# Editing a nanobody against an XRE family transcriptional regulator

The target was an XRE family transcriptional regulator from Bacteroidota, possibly just one domain of it.

Target sequence: MDEIYKTKAIFRIEYELIFNIKGLRGERGWSQEVLSGKMGLAENFVGKCESLDQPEKYNLRHLGILKKVFGLKSLDDFFPNGIPKDEQIVIHYKKYLRKRLTGLIRN

Starting nanobody, numbered sequentially along the chain: QVQLQESGGGLVQAGGSLRLSCAASGRDFRFLANGWFRQAPGKEREFVAAVAYPSKKTYYADSVKGRFTISRDNAKNTVFLQMNSLKPEDTAVYYCAGNLTGSGLTDPEKYDYWGKGTQVTVSS

Here is the predicted structure of the unmutated complex.
Amino acid sequence: MDEIYKTKAIFRIEYELIFNIKGLRGERGWSQEVLSGKMGLAENFVGKCESLDQPEKYNLRHLGILKKVFGLKSLDDFFPNGIPKDEQIVIHYKKYLRKRLTGLIRN
Amino acid sequence: QVQLQESGGGLVQAGGSLRLSCAASGRDFRFLANGWFRQAPGKEREFVAAVAYPSKKTYYADSVKGRFTISRDNAKNTVFLQMNSLKPEDTAVYYCAGNLTGSGLTDPEKYDYWGKGTQVTVSS
Repeated sequence: MDEIYKTKAIFRIEYELIFNIKGLRGERGWSQEVLSGKMGLAENFVGKCESLDQPEKYNLRHLGILKKVFGLKSLDDFFPNGIPKDEQIVIHYKKYLRKRLTGLIRN
Repeated sequence: QVQLQESGGGLVQAGGSLRLSCAASGRDFRFLANGWFRQAPGKEREFVAAVAYPSKKTYYADSVKGRFTISRDNAKNTVFLQMNSLKPEDTAVYYCAGNLTGSGLTDPEKYDYWGKGTQVTVSS
């Protein structure tokens, strides 16, 4: 399996929101696909938001949907430790590339 | 990678109190659900207490309800277990654990990170 090391600059609040929503779905035992379906979106939407190599992010409309889906009382429930410092952070991650032969799948 | 280290174990008389600490280090420790488990000689590791993330909901084994309190101090990257009204049957090695998925908090097989354990001995 080939791998590439990548970096991504992301605002701390966006990074924390991703993990906080992941935690909320985890507490309910929901897969990424289940949560995407509950949001009324494509089945891969949540997976793309949780992926560091995809551009998809949660926006204000999505938070309104998620508040209802999770049964939250307030938007503050997305940030149990308060609003984080306004700053960018750099995330280092690995990306694995999948190779395929023409007409055959070897892996 | 998260590393967990317990401290605060020791010998205490029945009816006494101890406070266990679990220091966490590494990336993403802020997003863990945390649990405490214990294992007495010849017994299976059993659930004691957990705190969920992000809801912070707490869970306790029936045997410790009302006597033990789990808490987390994110500023200190530390999870605590306050143990009051200790009984000889609380004698065990106590383990701190971290769970990234957020589900199955009473199941030790669902935890991703484990400390090395700290001995608690309660004498009669």

All structures and outcomes here came from computation, and none was measured in the lab.

## Trial 1: Asp28→Pro

The first edit, Asp28→Pro in the nanobody's CDR1, underperformed the starting design in silico by a wide margin. Asp28 had made a hydrogen bond to the target's Tyr15, while the variant could not be placed reliably on the target. Proline cannot form that side-chain bond and also restricts the backbone, so either effect may have unsettled the loop. The starting design remained the baseline.

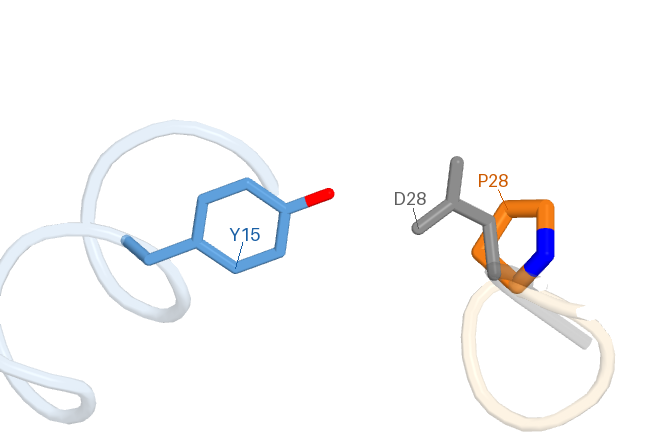
Asp28→Pro laid onto the earlier pose near the target's Tyr15, with the old side chain in gray, the new one in orange and target residues in blue. Throughout, dashed lines are the polar contacts of just the one model drawn; a bond that most other predictions lack is treated as absent in the text.

## Trial 2: Arg30→Lys + Phe31→Asn

Arg30→Lys + Phe31→Asn, both in CDR1, heavily underperformed in silico. Arg30 had sat close to the target's Arg12, a pairing of like charges that lysine would not remove. Phe31 had rested against the target's Tyr15, Glu16 and Phe19. No dependable binding geometry emerged. A small polar amide may have been a poor match for that partly aromatic patch, though the edits' effects could not be separated.

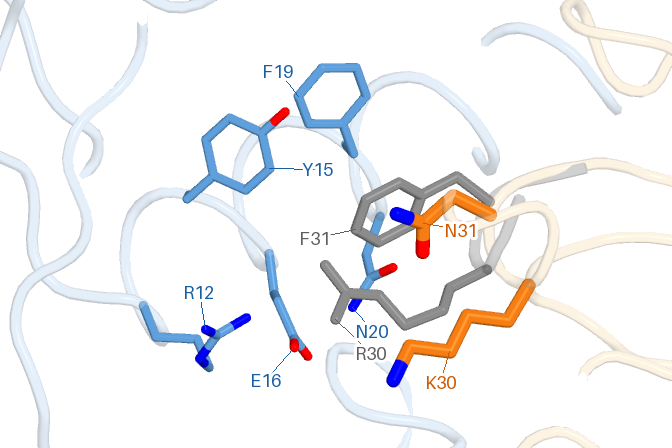
Arg30→Lys + Phe31→Asn laid onto the earlier pose, with the target's Arg12, Tyr15, Glu16 and Phe19.

## Trial 3: Arg27→Glu + Pro54→Gly

With Arg27→Glu in CDR1 + Pro54→Gly in CDR2, the design underperformed the baseline in silico. Arg27 had only grazed the target's His92, whereas Pro54 had nestled against the target's Gly23, Leu24 and Pro80. The variant's position was uncertain. Glycine removes a nonpolar ring and loosens the backbone, a plausible cost, but the charge reversal at position 27 may also have mattered.

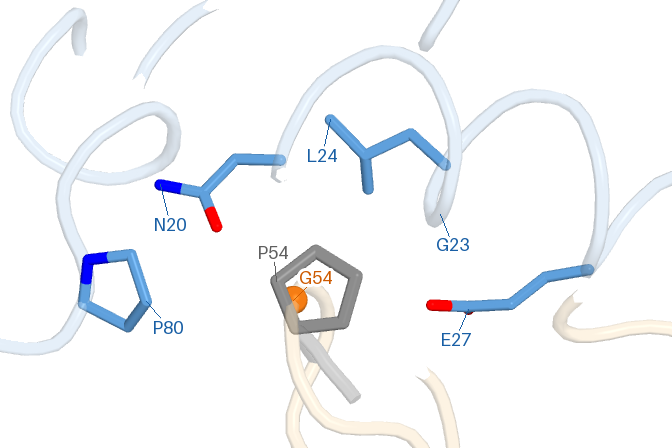
Pro54→Gly with the target's Gly23, Leu24 and Pro80.

## Trial 4: Asp28→Lys + Phe31→Trp

The CDR1 pair Asp28→Lys + Phe31→Trp underperformed badly in silico. It replaced both the hydrogen-bond partner of the target's Tyr15 and the ring lying against the target's Tyr15, Glu16 and Phe19, and the prediction did not settle on an arrangement. Lysine reverses the charge and tryptophan needs more room than phenylalanine, so either could have been responsible.

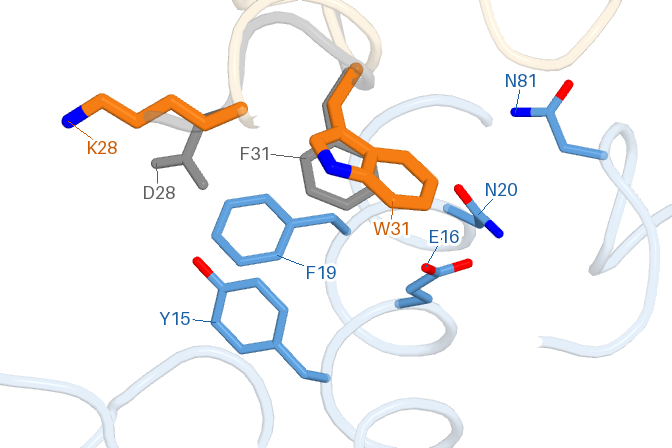
Asp28→Lys + Phe31→Trp laid onto the earlier pose, with the target's Tyr15, Glu16 and Phe19.

## Trial 5: Ser55→Ala + Thr101→Asn

Combining Ser55→Ala in CDR2 + Thr101→Asn in CDR3 gave a design that greatly underperformed in silico. Ser55 had hydrogen-bonded to the target's Glu27 through both backbone and side chain, while Thr101 had merely brushed the target's Gly26. The variant had no trustworthy placement. Alanine lacks the hydroxyl that suits a carboxylate partner, which offers one explanation, although neither edit was tested alone.

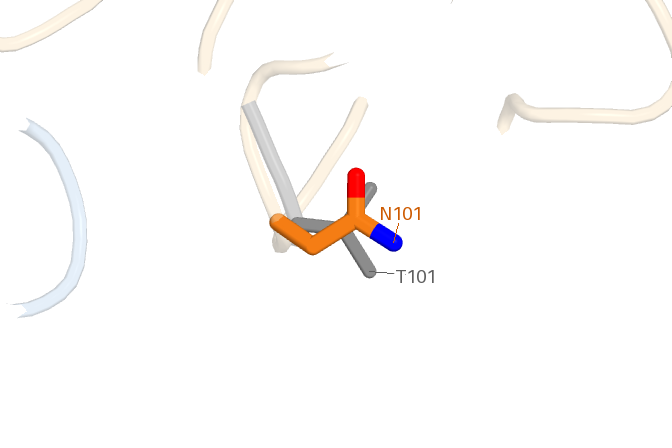
Thr101→Asn laid onto the earlier pose, with no target residue close enough to be drawn.

## Trial 6: Phe31→Asn + Gly102→Arg

In silico, Phe31→Asn in CDR1 + Gly102→Arg in CDR3 underperformed the baseline by a large margin. Phe31 had covered the target's Tyr15, Glu16 and Phe19, and Gly102 had lightly touched the target's Gly26 and Glu27. How the variant would sit was unclear. Arginine could in principle pair with that glutamate, but it adds considerable bulk, and any benefit might have been masked by the edit at position 31.

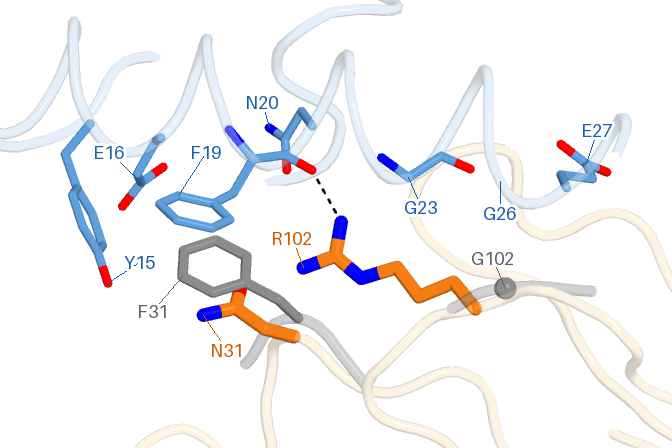
Phe31→Asn + Gly102→Arg with the target's Tyr15, Glu16, Phe19, Gly26 and Glu27.

## Trial 7: Phe31→Ile + Tyr53→Trp

Phe31→Ile in CDR1 + Tyr53→Trp in CDR2 outperformed the starting design in silico and became the new baseline.

The nanobody shifted on the target. Unlike Phe31, Ile31 made no lasting contact. Its neighbors took over the patch, with Phe29 settling against the target's Tyr15 and Glu16, and Arg30 against the target's Phe19. Asp28 lost its hydrogen bond to the target's Tyr15. In CDR2, Tyr53 had touched the target's Asn20 and Pro80 and hydrogen-bonded to the former, whereas Trp53 lay against the target's Pro80 and Asn81.

A ring at position 31 was evidently dispensable. The gain may have come from the overall reseating, and it could not be assigned to either edit.

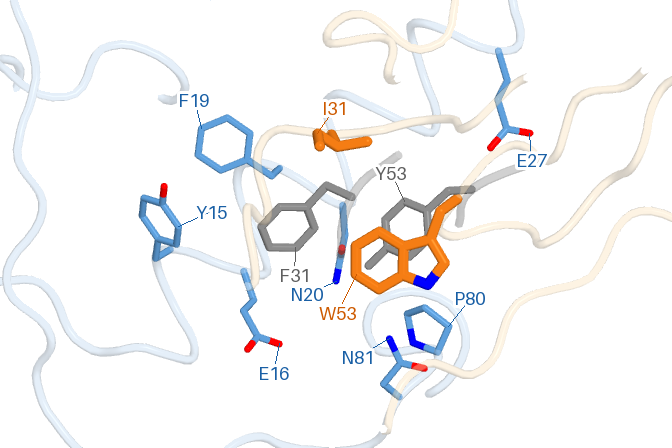
Phe31→Ile + Tyr53→Trp with the target's Tyr15, Glu16, Phe19, Asn20, Pro80 and Asn81.

## Trial 8: Asp112→Asn

Asp112→Asn in CDR3 performed about level with the baseline in silico. Neither side chain kept any consistent contact with the target, which probably explains why removing the charge mattered little. The edit was not carried forward.

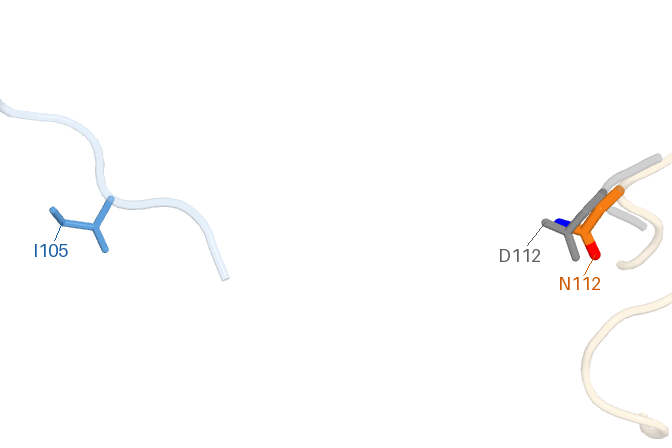
Asp112→Asn with the target's Ile105.

## Trial 9: Ser103→Leu

The single CDR3 edit Ser103→Leu underperformed sharply in silico. Ser103 had hydrogen-bonded to the backbone of the target's Gly26, and with leucine the complex could not be modelled with confidence. Glycine leaves a helix backbone exposed, so a small hydroxyl can approach it closely. Leucine probably suffered from being both larger and unable to make that bond.

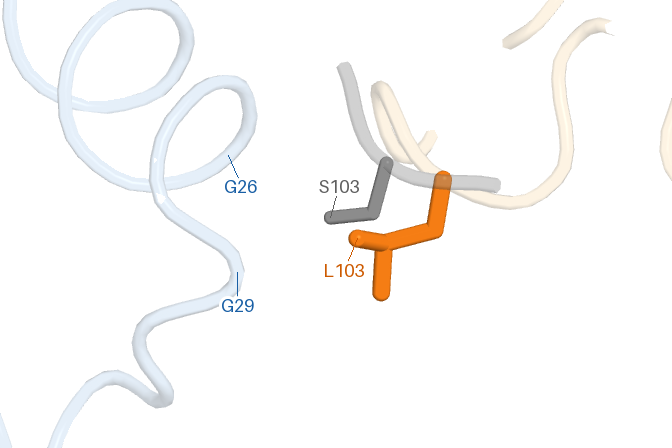
Ser103→Leu with the target's Gly26 and Gly29.

## Trial 10: Thr101→Met + Ser103→Gln

Another CDR3 variant, Thr101→Met + Ser103→Gln, strongly underperformed in silico. Thr101 had skimmed the target's Lys22 and Gly26, next to Ser103's bond to the backbone of that glycine. No reliable binding mode was found. Both replacements are longer, and together they may have crowded a loop lying close to the helix.

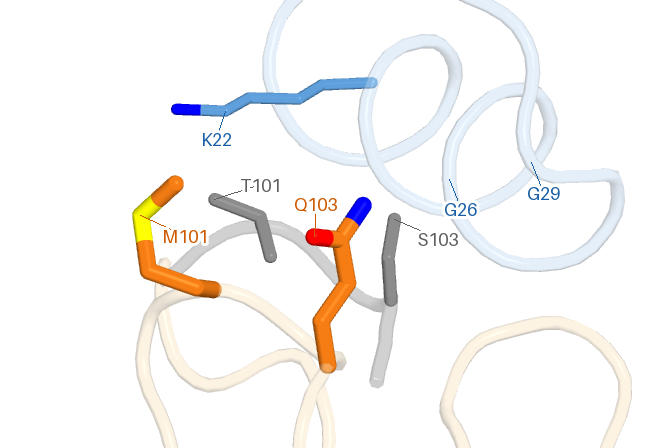
Thr101→Met + Ser103→Gln with the target's Lys22, Gly26 and Gly29.

## Trial 11: Leu100→Val + Ser103→Gln

Leu100→Val + Ser103→Gln in CDR3 underperformed the baseline in silico, and the gap was large. Val100, like the leucine before it, only grazed the target's Lys22. Gln103 lay against the target's Gly26 and Gly29 but did not reproduce serine's hydrogen bond to the target backbone. Together with trial 9, this suggested that position 103 needed a short polar side chain, though valine may have contributed to the loss.

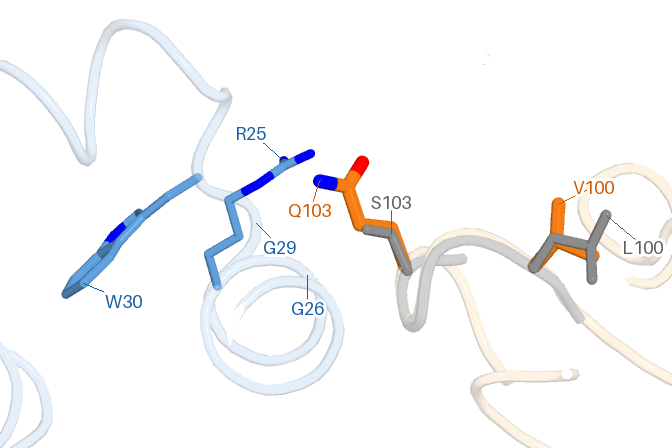
Leu100→Val + Ser103→Gln with the target's Arg25, Gly26, Gly29 and Trp30.

## Trial 12: Phe29→Leu + Gly102→Glu

The design carrying Phe29→Leu in CDR1 + Gly102→Glu in CDR3 underperformed severely in silico. Phe29 had leaned on the target's Tyr15 and Glu16, and Gly102 had been in faint contact with the target's Gly26 and Glu27. The variant's placement was unresolved. Leucine gives up a flat aromatic face, while glutamate could bring negative charge near the target's Glu27, and either might have hurt.

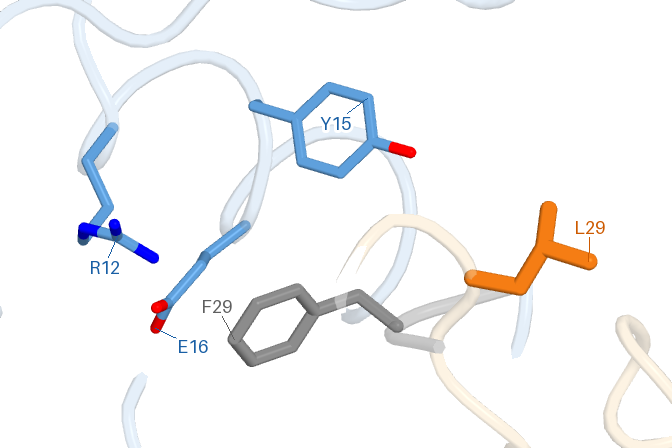
Phe29→Leu laid onto the earlier pose, with the target's Arg12, Tyr15 and Glu16.

## Trial 13: Phe29→Tyr

Phe29→Tyr in CDR1 roughly matched the baseline in silico. Tyrosine kept the ring's contacts with the target's Tyr15 and Glu16 and added hydrogen bonds to the target's Arg12 and Glu16. These brought no clear gain, perhaps because exposed polar groups already bond well with water. Phe29 stayed.

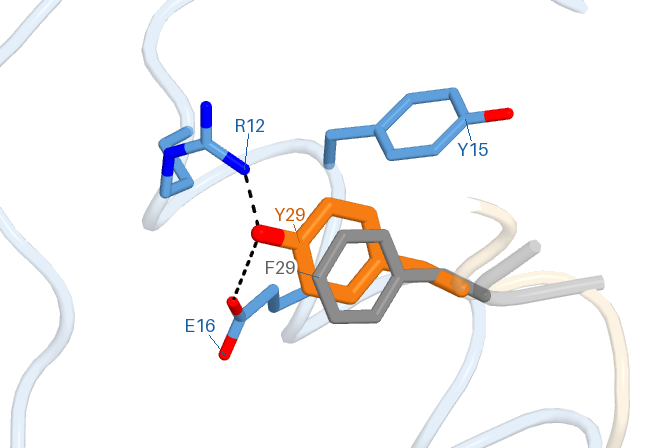
Phe29→Tyr with the target's Arg12, Tyr15 and Glu16.

## Trial 14: Leu100→Asp

With Leu100→Asp in CDR3, the design outperformed the baseline in silico and replaced it.

Leu100 had hardly touched the target's Lys22, but Asp100 hydrogen-bonded to it through its own backbone. Nearby, Gly102 formed a backbone-to-backbone hydrogen bond with the target's Glu27, Ser103 settled against the target's Gly26, and Tyr59 also bonded to that glutamate. In exchange, Phe29 left the target's Tyr15 and Glu16, and the framework residue Asn74 lost its hydrogen bond to the target's Asn81.

A negative charge near lysine is generally favorable, but no salt bridge appeared. Aspartate more likely helped by letting CDR3 sit better against the helix.

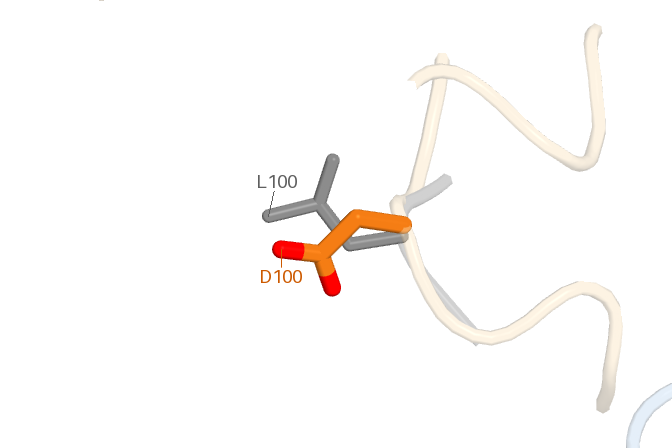
Leu100→Asp, with no target residue close enough to be drawn.

## Trial 15: Thr101→Tyr

Next came Thr101→Tyr in CDR3, which underperformed the new baseline in silico by a long way. Tyrosine, like threonine, only brushed the target's Lys22 and Gly26. However, Tyr59 and Gly102 lost their hydrogen bonds to the target's Glu27, and Ser103 no longer rested against the target's Gly26. The large ring seemed to disturb the loop's fit while adding little contact of its own.

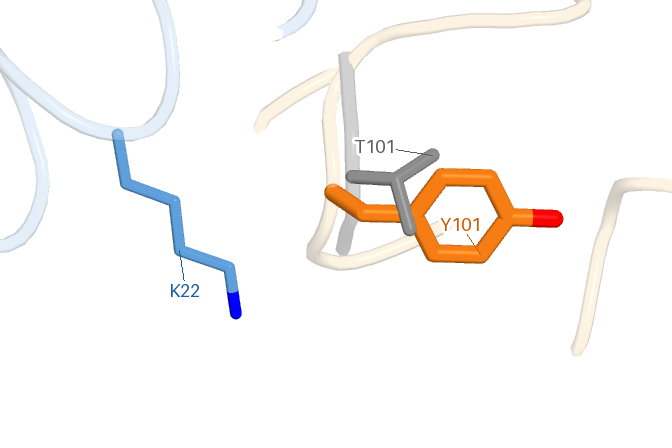
Thr101→Tyr with the target's Lys22.

## Trial 16: Trp53→Leu + Gly102→Asp

Trp53→Leu in CDR2 + Gly102→Asp in CDR3 dramatically underperformed in silico. In the baseline, Trp53 had hydrogen-bonded to the target's Asn20 and lain against the target's Pro80 and Asn81, while Gly102 had bonded backbone to backbone with the target's Glu27. The variant could not be positioned with any certainty. Leucine has neither a ring nor a side-chain donor, and aspartate adds bulk and like charge beside that glutamate, so both were plausible causes.

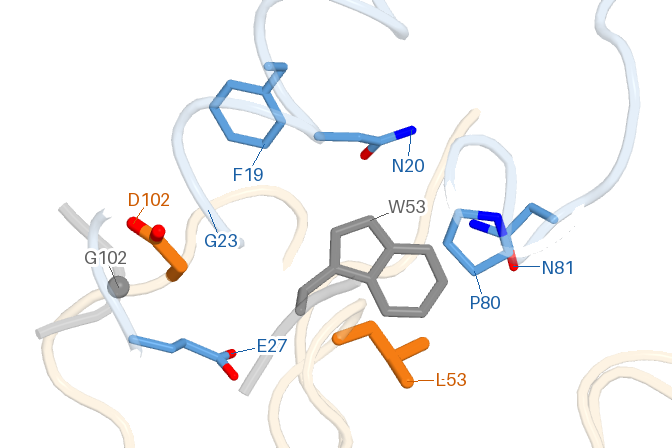
Trp53→Leu + Gly102→Asp with the target's Asn20, Glu27, Pro80 and Asn81.

## Trial 17: Trp53→Tyr + Pro54→Val

The CDR2 pair Trp53→Tyr + Pro54→Val outperformed the baseline in silico and was kept.

Tyr53 stayed against the target's Pro80 and hydrogen-bonded to the target's Asn81, where tryptophan had bonded to the target's Asn20. Val54 retained proline's contacts with the target's Asn20, Leu24 and Pro80, but not with the target's Gly23. Ser55 gained a backbone hydrogen bond to the target's Glu27, while Tyr59 lost its bond there. Lys56 came to rest on the target's Pro80 and bonded to its backbone.

Valine preserves a compact nonpolar surface while freeing the backbone from proline's ring, which may have helped CDR2 settle. The credit belonged to the pair, since neither edit was isolated.

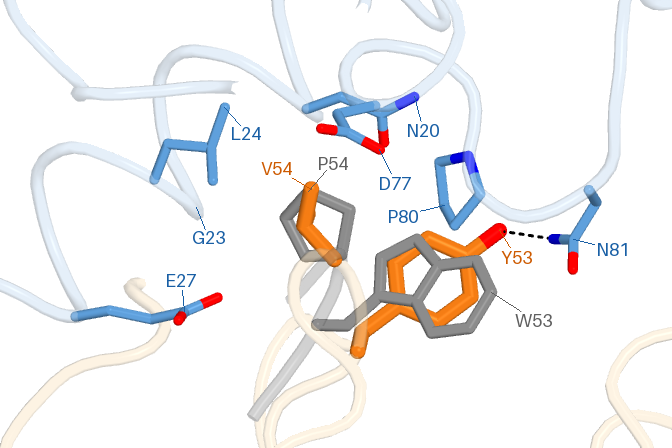
Trp53→Tyr + Pro54→Val with the target's Asn20, Leu24, Glu27, Pro80 and Asn81.

## The final design

The design from trial 17 was the best overall. It far outperformed the start in silico, and its interface was predicted with confidence. It carried Phe31→Ile + Pro54→Val + Leu100→Asp, with position 53 back at its original tyrosine.

Final sequence: QVQLQESGGGLVQAGGSLRLSCAASGRDFRILANGWFRQAPGKEREFVAAVAYVSKKTYYADSVKGRFTISRDNAKNTVFLQMNSLKPEDTAVYYCAGNDTGSGLTDPEKYDYWGKGTQVTVSS

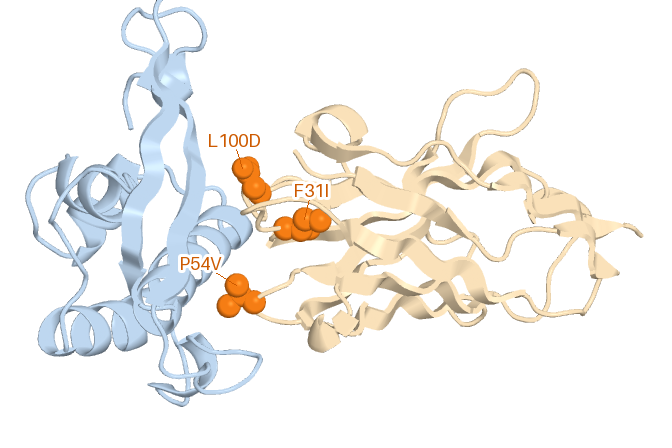
The whole final complex, with the target in pale blue, the nanobody in pale orange and the side chains that differ from the start as orange spheres.

## What the predictions favor against this target

The modelled interface centered on the target's helix from Phe19 to Glu27 and its loop at Pro80 and Asn81. In CDR2, the predictions favored an aromatic residue able to hydrogen-bond at position 53, and a compact nonpolar one at 54 against the target's Leu24 and Pro80. Ser55 supplied a hydroxyl for the target's Glu27, Lys56 engaged the target's Pro80, and framework Asn74 bonded to the target's Asn81.

In CDR1, Arg27 and Asp28 ended up hydrogen-bonded to the target's His92, the aspartate to its backbone. Arg30 and Leu32 covered the target's Phe19, so the final design needed no ring at position 31.

In CDR3, the predictions favored aspartate at 100 followed by the small residues Thr101, Gly102 and Ser103, close to the target's Lys22, Gly26 and Glu27. The clearest things to avoid, each tested alone, were proline at 28, tyrosine at 101 and leucine at 103. Charged replacements for Gly102 also fared poorly, though only in combination with other edits. Overall, the predictions favored a short polar side chain at 103 and little bulk where CDR3 met the helix.